Interviewer: The target is cell wall protein PhiA from Mycosphaerellaceae.

Its sequence is: MLLQTLLALTPLALASAIPQAPNTAIPTFGDRFGITATGPGITNIDLRAQAGRLYIGGPQTPHCENAARQDFATFVRYSDKTLYLFKYGPPPQQVWVDASGMGQGITGYANVDGNSTAPRNASWGAWEVDEGTGEVSFEGVGAKACPTGEEGRWSLWFSESEMPGWQSGCVDVGLRAYAAPARVACEYTTE

The starting minibinder is: QSLLEFILNDPNLMVAFIQFLEFVEEQLEEAEDEDEDEAEEKIAQKLRQMAEYISSKLRKRQQQ

The predicted pose of the binder on its target:
Amino acid sequence: MLLQTLLALTPLALASAIPQAPNTAIPTFGDRFGITATGPGITNIDLRAQAGRLYIGGPQTPHCENAARQDFATFVRYSDKTLYLFKYGPPPQQVWVDASGMGQGITGYANVDGNSTAPRNASWGAWEVDEGTGEVSFEGVGAKACPTGEEGRWSLWFSESEMPGWQSGCVDVGLRAYAAPARVACEYTTE
Amino acid sequence: QSLLEFILNDPNLMVAFIQFLEFVEEQLEEAEDEDEDEAEEKIAQKLRQMAEYISSKLRKRQQQ
């Protein structure tokens, strides 16, 4: 009864249920995708989502469907140029950049509810994925990877500064989106 | 005015609803095997989360 009624309201979900092999295809709106970073000292390293921040490399401890383990953050984007982590149900976890003078391009995510941890001046879009290359950009600003003090883990920043957040050792990185239709939904930590 | 109009005019509510529908589809697809009661319980739990989320957004709109 309830299940049958809900099934009748989800025609788009039937198309998305077809299993597909892993591929390097450039994702479109509504597709599940990962993002890798490449730059000096950083070779094809996936983004992770931990404690409200996005990192290149390092750990994440999300709570995934069916207790699955996922080492890489999975995203979805929509035609209004918004970017979210792929999860089921509320609240959505939306990706932000704080490009203000205080934030200097620091990048994270937050539950978009009454308890949001996003900075007051956070910007939530315009996220772009280039249809020809899969390059990910935010408002035309390039990405940087900044050392965290943990080997193999960099924080993600969108800034034209060589020293965003007054940090030394930041390098330019290219971000590449890739379709990942087999990834499962996870709720990412915000603390 | 209406709850449906409120949801349709809030981009984050629309995303949450899309994500809920994707969850329902996955649970119904898995239930074809033999765990229909478990799927129904998971869907009901997620629906309660949606109701709480909508209620929270309505309360905040009234406070602004």

Designer: Every structure and outcome here is a computed prediction, untested by experiment.

Interviewer: Where does the binder land with valine 15 to isoleucine, lysine 42 to glutamate, glutamine 49 to lysine and lysine 60 to phenylalanine?

Designer: Far below the start, as modelled. Val15, on binder helix 2, originally nestles against the target's Tyr78, Tyr84 and Pro92. The mutant cannot be placed reliably, and no single swap can be blamed.

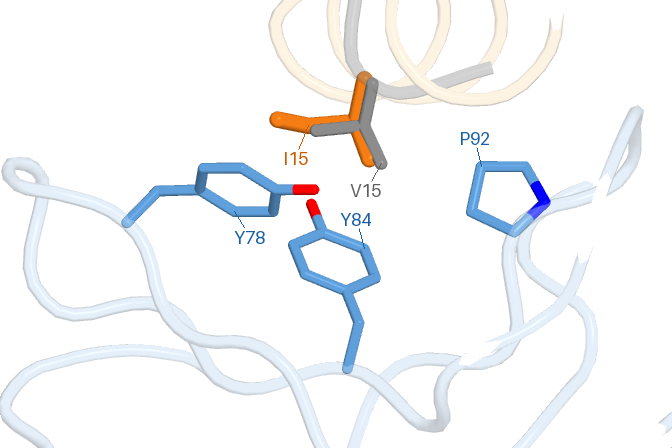
Valine 15 to isoleucine, with the old side chain gray, the new one orange, and target Tyr78, Tyr84 and Pro92 blue. Here and below, any dashes link polar atoms that lie close in one sampled model; the text follows the consensus of the predictions, so the two can differ.

Interviewer: Do glutamine 19 to glutamate and glutamate 29 to phenylalanine improve recognition?

Designer: No, predicted recognition worsens. Binder Gln19 hydrogen-bonds to the backbone of target Lys87. Glutamate loses that bond, plausibly because it lacks the amide donor. Position 29 makes no lasting contact either way.

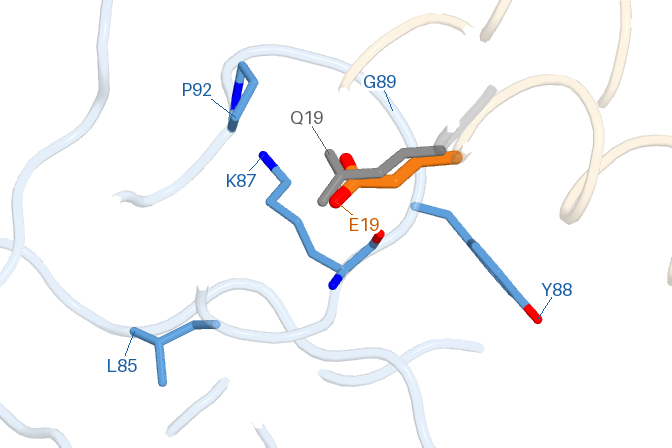
Glutamine 19 to glutamate, with target Lys87 and Tyr88.

Interviewer: What happens to binding with asparagine 12 to tyrosine and glutamine 19 to aspartate?

Designer: It is predicted to weaken. Binder position 12 trades its hydrogen bond with target Tyr84 for one with Gln94, while the shorter Asp19 loses touch with target Lys87. Either change could be responsible.

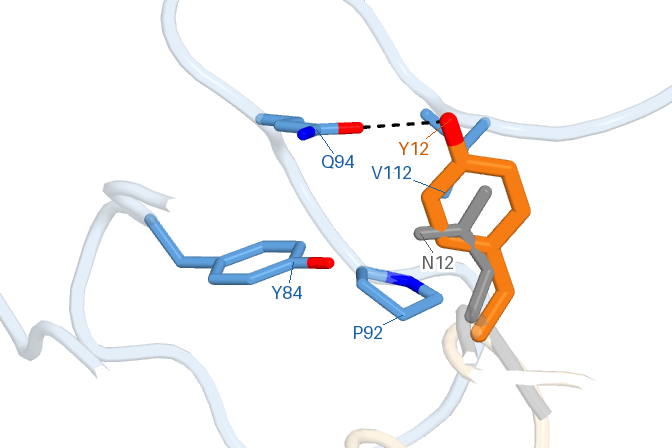
Asparagine 12 to tyrosine, with target Tyr84, Gln94 and Val112.

Interviewer: Where does valine 15 to tryptophan with tyrosine 53 to valine land?

Designer: Far below the start in the predictions, with no dependable pose. Tyr53, on binder helix 3, normally lies across target Pro90, Pro91 and Pro92 and hydrogen-bonds to the Val112 backbone. Valine has neither ring nor hydroxyl, and tryptophan may crowd position 15.

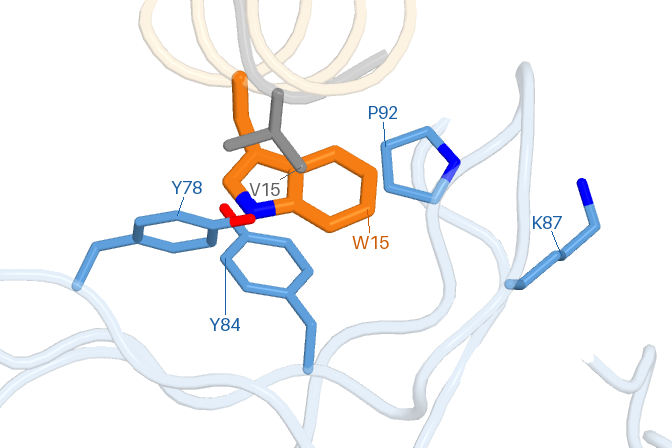
Valine 15 to tryptophan, with target Tyr78, Tyr84 and Pro92.

Interviewer: Does glutamate 22 to histidine improve recognition?

Designer: No, modelled recognition worsens sharply. Binder Glu22 rests against target Tyr88. Its negative charge may matter, but the mutant's placement is too uncertain to show why.

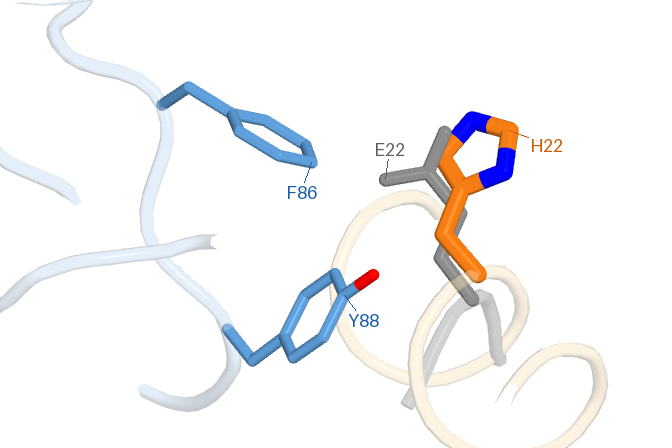
Glutamate 22 to histidine, with target Phe86 and Tyr88.

Interviewer: What happens with glutamine 19 to phenylalanine and glutamate 22 to aspartate?

Designer: Predicted binding improves, making this the best design so far. Binder Phe19 gives up the backbone hydrogen bond and settles against target Val76, Tyr84 and Phe86, a hydrophobic patch suited to a ring. Binder Asp22 hydrogen-bonds to target Tyr88 and forms a salt bridge with Arg183, which binder Glu25 and Glu29 now also pair with. Both swaps carry forward, though their contributions cannot be separated.

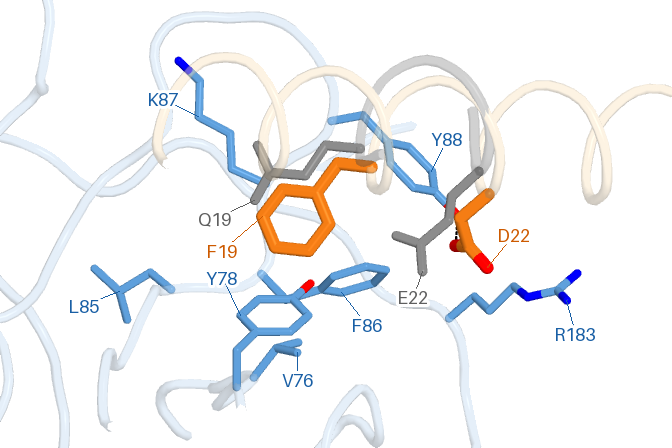
Glutamine 19 to phenylalanine and glutamate 22 to aspartate, with target Val76, Phe86, Tyr88 and Arg183.

Interviewer: Where does lysine 57 to serine land relative to that design?

Designer: Below it, as computed. Neither side chain at this helix 3 position steadily touches the target. Binder Asp22 and Glu26 lose their hydrogen bonds to target Tyr88, so the effect may be indirect.

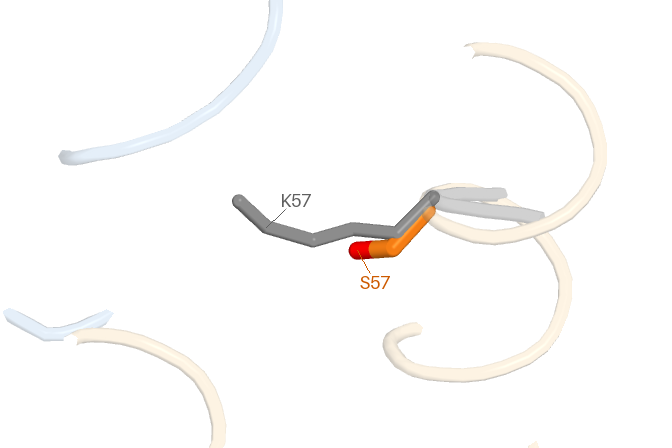
Lysine 57 to serine, with the old binder overlaid on the new pose.

Interviewer: Do aspartate 22 to histidine and glutamate 25 to arginine improve recognition?

Designer: No, it is predicted to be far worse. Both positions lose their salt bridges to target Arg183, as does binder Glu29. Removing acids and adding a positive charge probably makes this face inhospitable to that arginine.

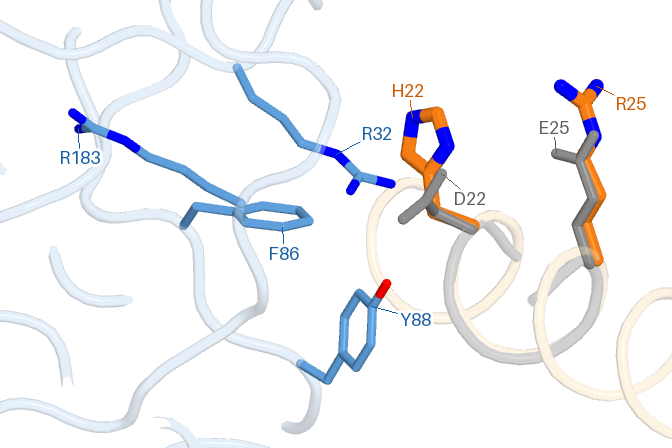
Aspartate 22 to histidine and glutamate 25 to arginine, with target Tyr88 and Arg183.

Interviewer: What happens with aspartate 22 to phenylalanine alone?

Designer: Modelled binding gets much weaker. The ring meets target Phe86 and Tyr88, but the Tyr88 hydrogen bond and the Arg183 salt bridges disappear. This suggests that an acid at binder position 22 anchors the charged network.

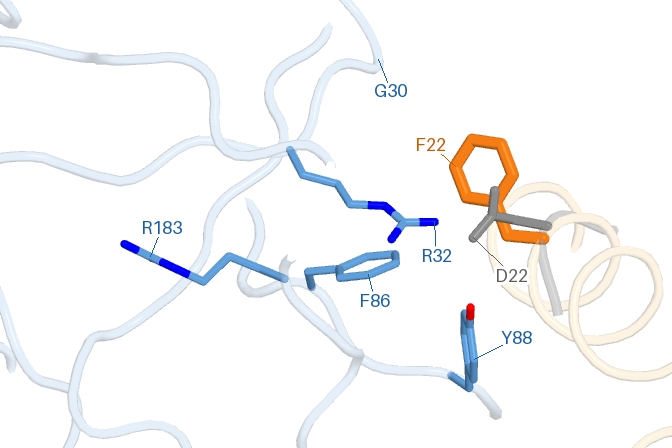
Aspartate 22 to phenylalanine, with target Phe86, Tyr88 and Arg183.

Interviewer: Where does a mutant with phenylalanine 19 to tryptophan, aspartate 22 to tyrosine, phenylalanine 23 to tyrosine and glutamate 26 to serine land?

Designer: The prediction puts it far below the best design so far. Binder Trp19 still reaches the hydrophobic patch and hydrogen-bonds to target Tyr78, but binder Tyr22 finds no steady partner. The salt bridges to target Arg183 vanish again, a likely contributor.

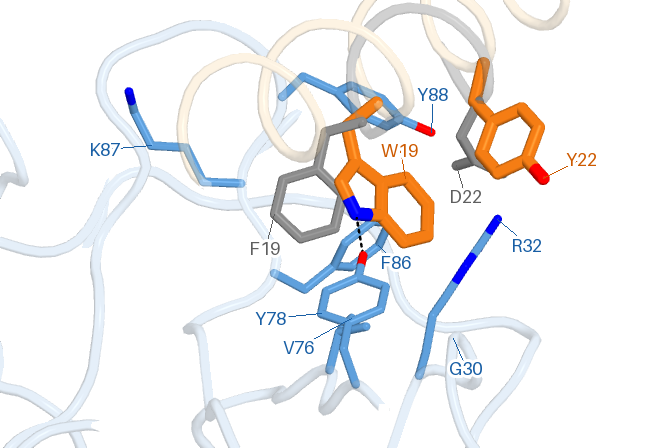
Phenylalanine 19 to tryptophan and aspartate 22 to tyrosine, with target Val76, Tyr78, Phe86 and Tyr88.

Interviewer: Does recognition improve with phenylalanine 19 to tryptophan, phenylalanine 23 to histidine, glutamate 25 to proline and lysine 60 to proline?

Designer: No, computed recognition falls steeply, and no trustworthy pose emerges. The prolines replace side chains that bond to target Arg183 and the Gly114 backbone. They may also distort binder helices 2 and 3, since proline lacks a backbone amide hydrogen.

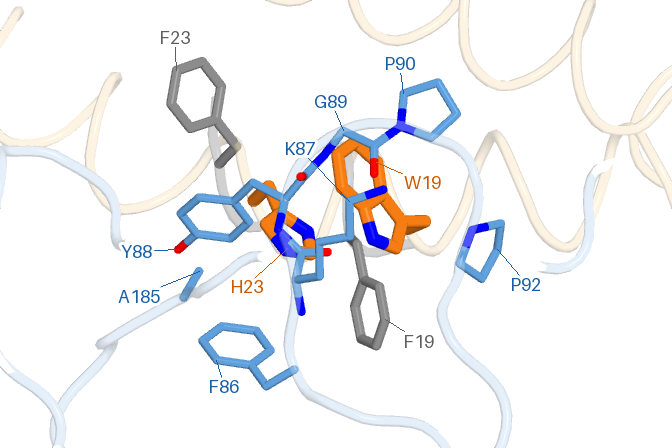
Phenylalanine 19 to tryptophan and phenylalanine 23 to histidine, overlaid on the earlier pose, with target Phe86 and Tyr88.

Interviewer: What happens to binding with glutamate 26 to alanine?

Designer: It is predicted to improve, and the swap is kept. Position 26 loses its hydrogen bond to target Tyr88 and only grazes Arg183, while binder Glu25 now leans against that arginine. The contacts don't clearly explain the gain. Alanine may stabilize the helix or ease repulsion among neighboring acids.

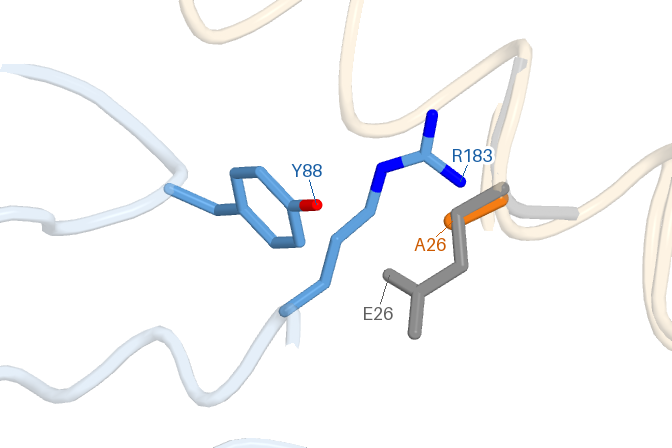
Glutamate 26 to alanine, with target Tyr88 and Arg183.

Interviewer: Where do phenylalanine 23 to tyrosine, methionine 50 to leucine, alanine 51 to leucine and leucine 58 to lysine put the binder?

Designer: Above the best design so far, as modelled, so all four carry forward. Binder position 23 stays against target Tyr88, position 50 eases away from target Pro90, and positions 51 and 58 make no lasting contact. The benefit might lie in the binder's own fold.

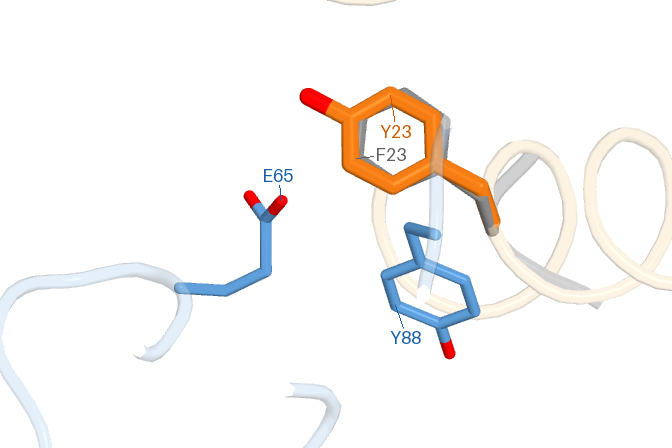
Phenylalanine 23 to tyrosine, with target Glu65 and Tyr88 and the old binder overlaid on the new pose.

Interviewer: Do isoleucine 18 to arginine and glutamate 29 to glycine improve recognition?

Designer: No, predicted recognition worsens. Binder Arg18 makes fuller contact with target Tyr78, but binder positions 22 and 29 lose their salt bridges to target Arg183. Glycine may also loosen the helix.

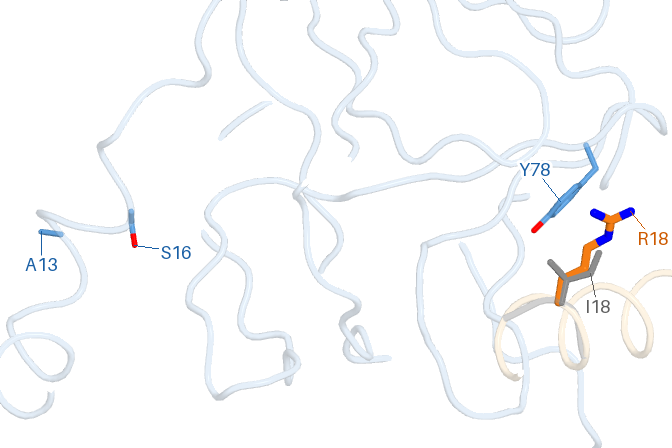
Isoleucine 18 to arginine, with target Tyr78.

Interviewer: What happens with leucine 4 to asparagine and aspartate 22 to glutamate?

Designer: Binding is expected to weaken. Binder Glu22 pairs with target Arg32 and Arg183 but loses the Tyr88 hydrogen bond. Binder Asn4, without steady target contact, could disturb how helix 1 packs, so the longer acid isn't necessarily the cause.

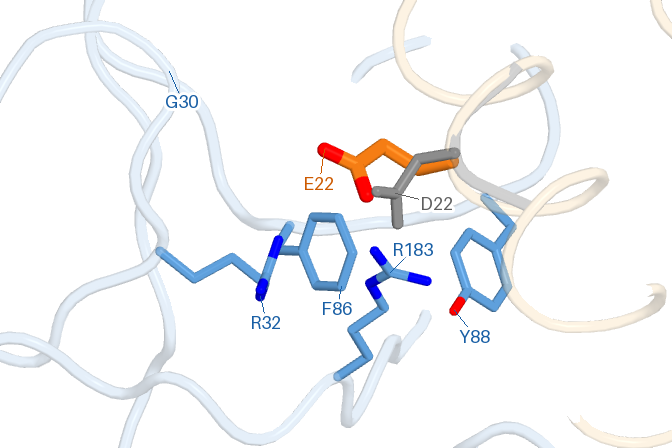
Aspartate 22 to glutamate, with target Arg32, Tyr88 and Arg183.

Interviewer: Which design is best overall?

Designer: The one carrying Phe19, Asp22, Tyr23, Ala26, Leu50, Leu51 and Lys58. It is predicted to be far better than the start, with a confidently modelled interface.

Its sequence is: QSLLEFILNDPNLMVAFIFFLDYVEAQLEEAEDEDEDEAEEKIAQKLRQLLEYISSKKRKRQQQ

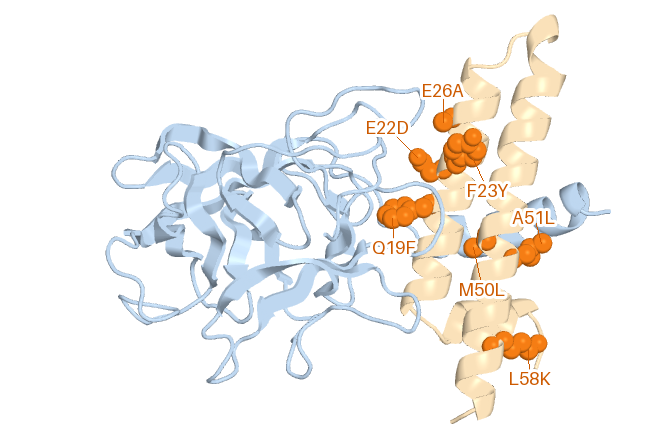
The whole final complex, with the target pale blue, the binder pale orange and changed side chains as orange spheres.

Interviewer: What does this target want from a binder?

Designer: On binder helix 2, the predictions favor phenylalanine at 19 against target Val76, Tyr84 and Phe86, and acids at 22, 25 and 29 around target Arg183. Aspartate at 22 and a ring at 23 also engage target Tyr88, and alanine is preferred to glutamate at 26.

The favored design retains binder Asn12 and compact Val15 beside target Tyr84, and binder Tyr53 across the target's prolines, though none is changed alone. Its Lys46 pairs with target Glu65.

The predictions argue most clearly against histidine or other aromatics at binder position 22, and also against serine at 57. Proline or glycine within the helices looks unfavorable too, though that evidence comes only from combined swaps.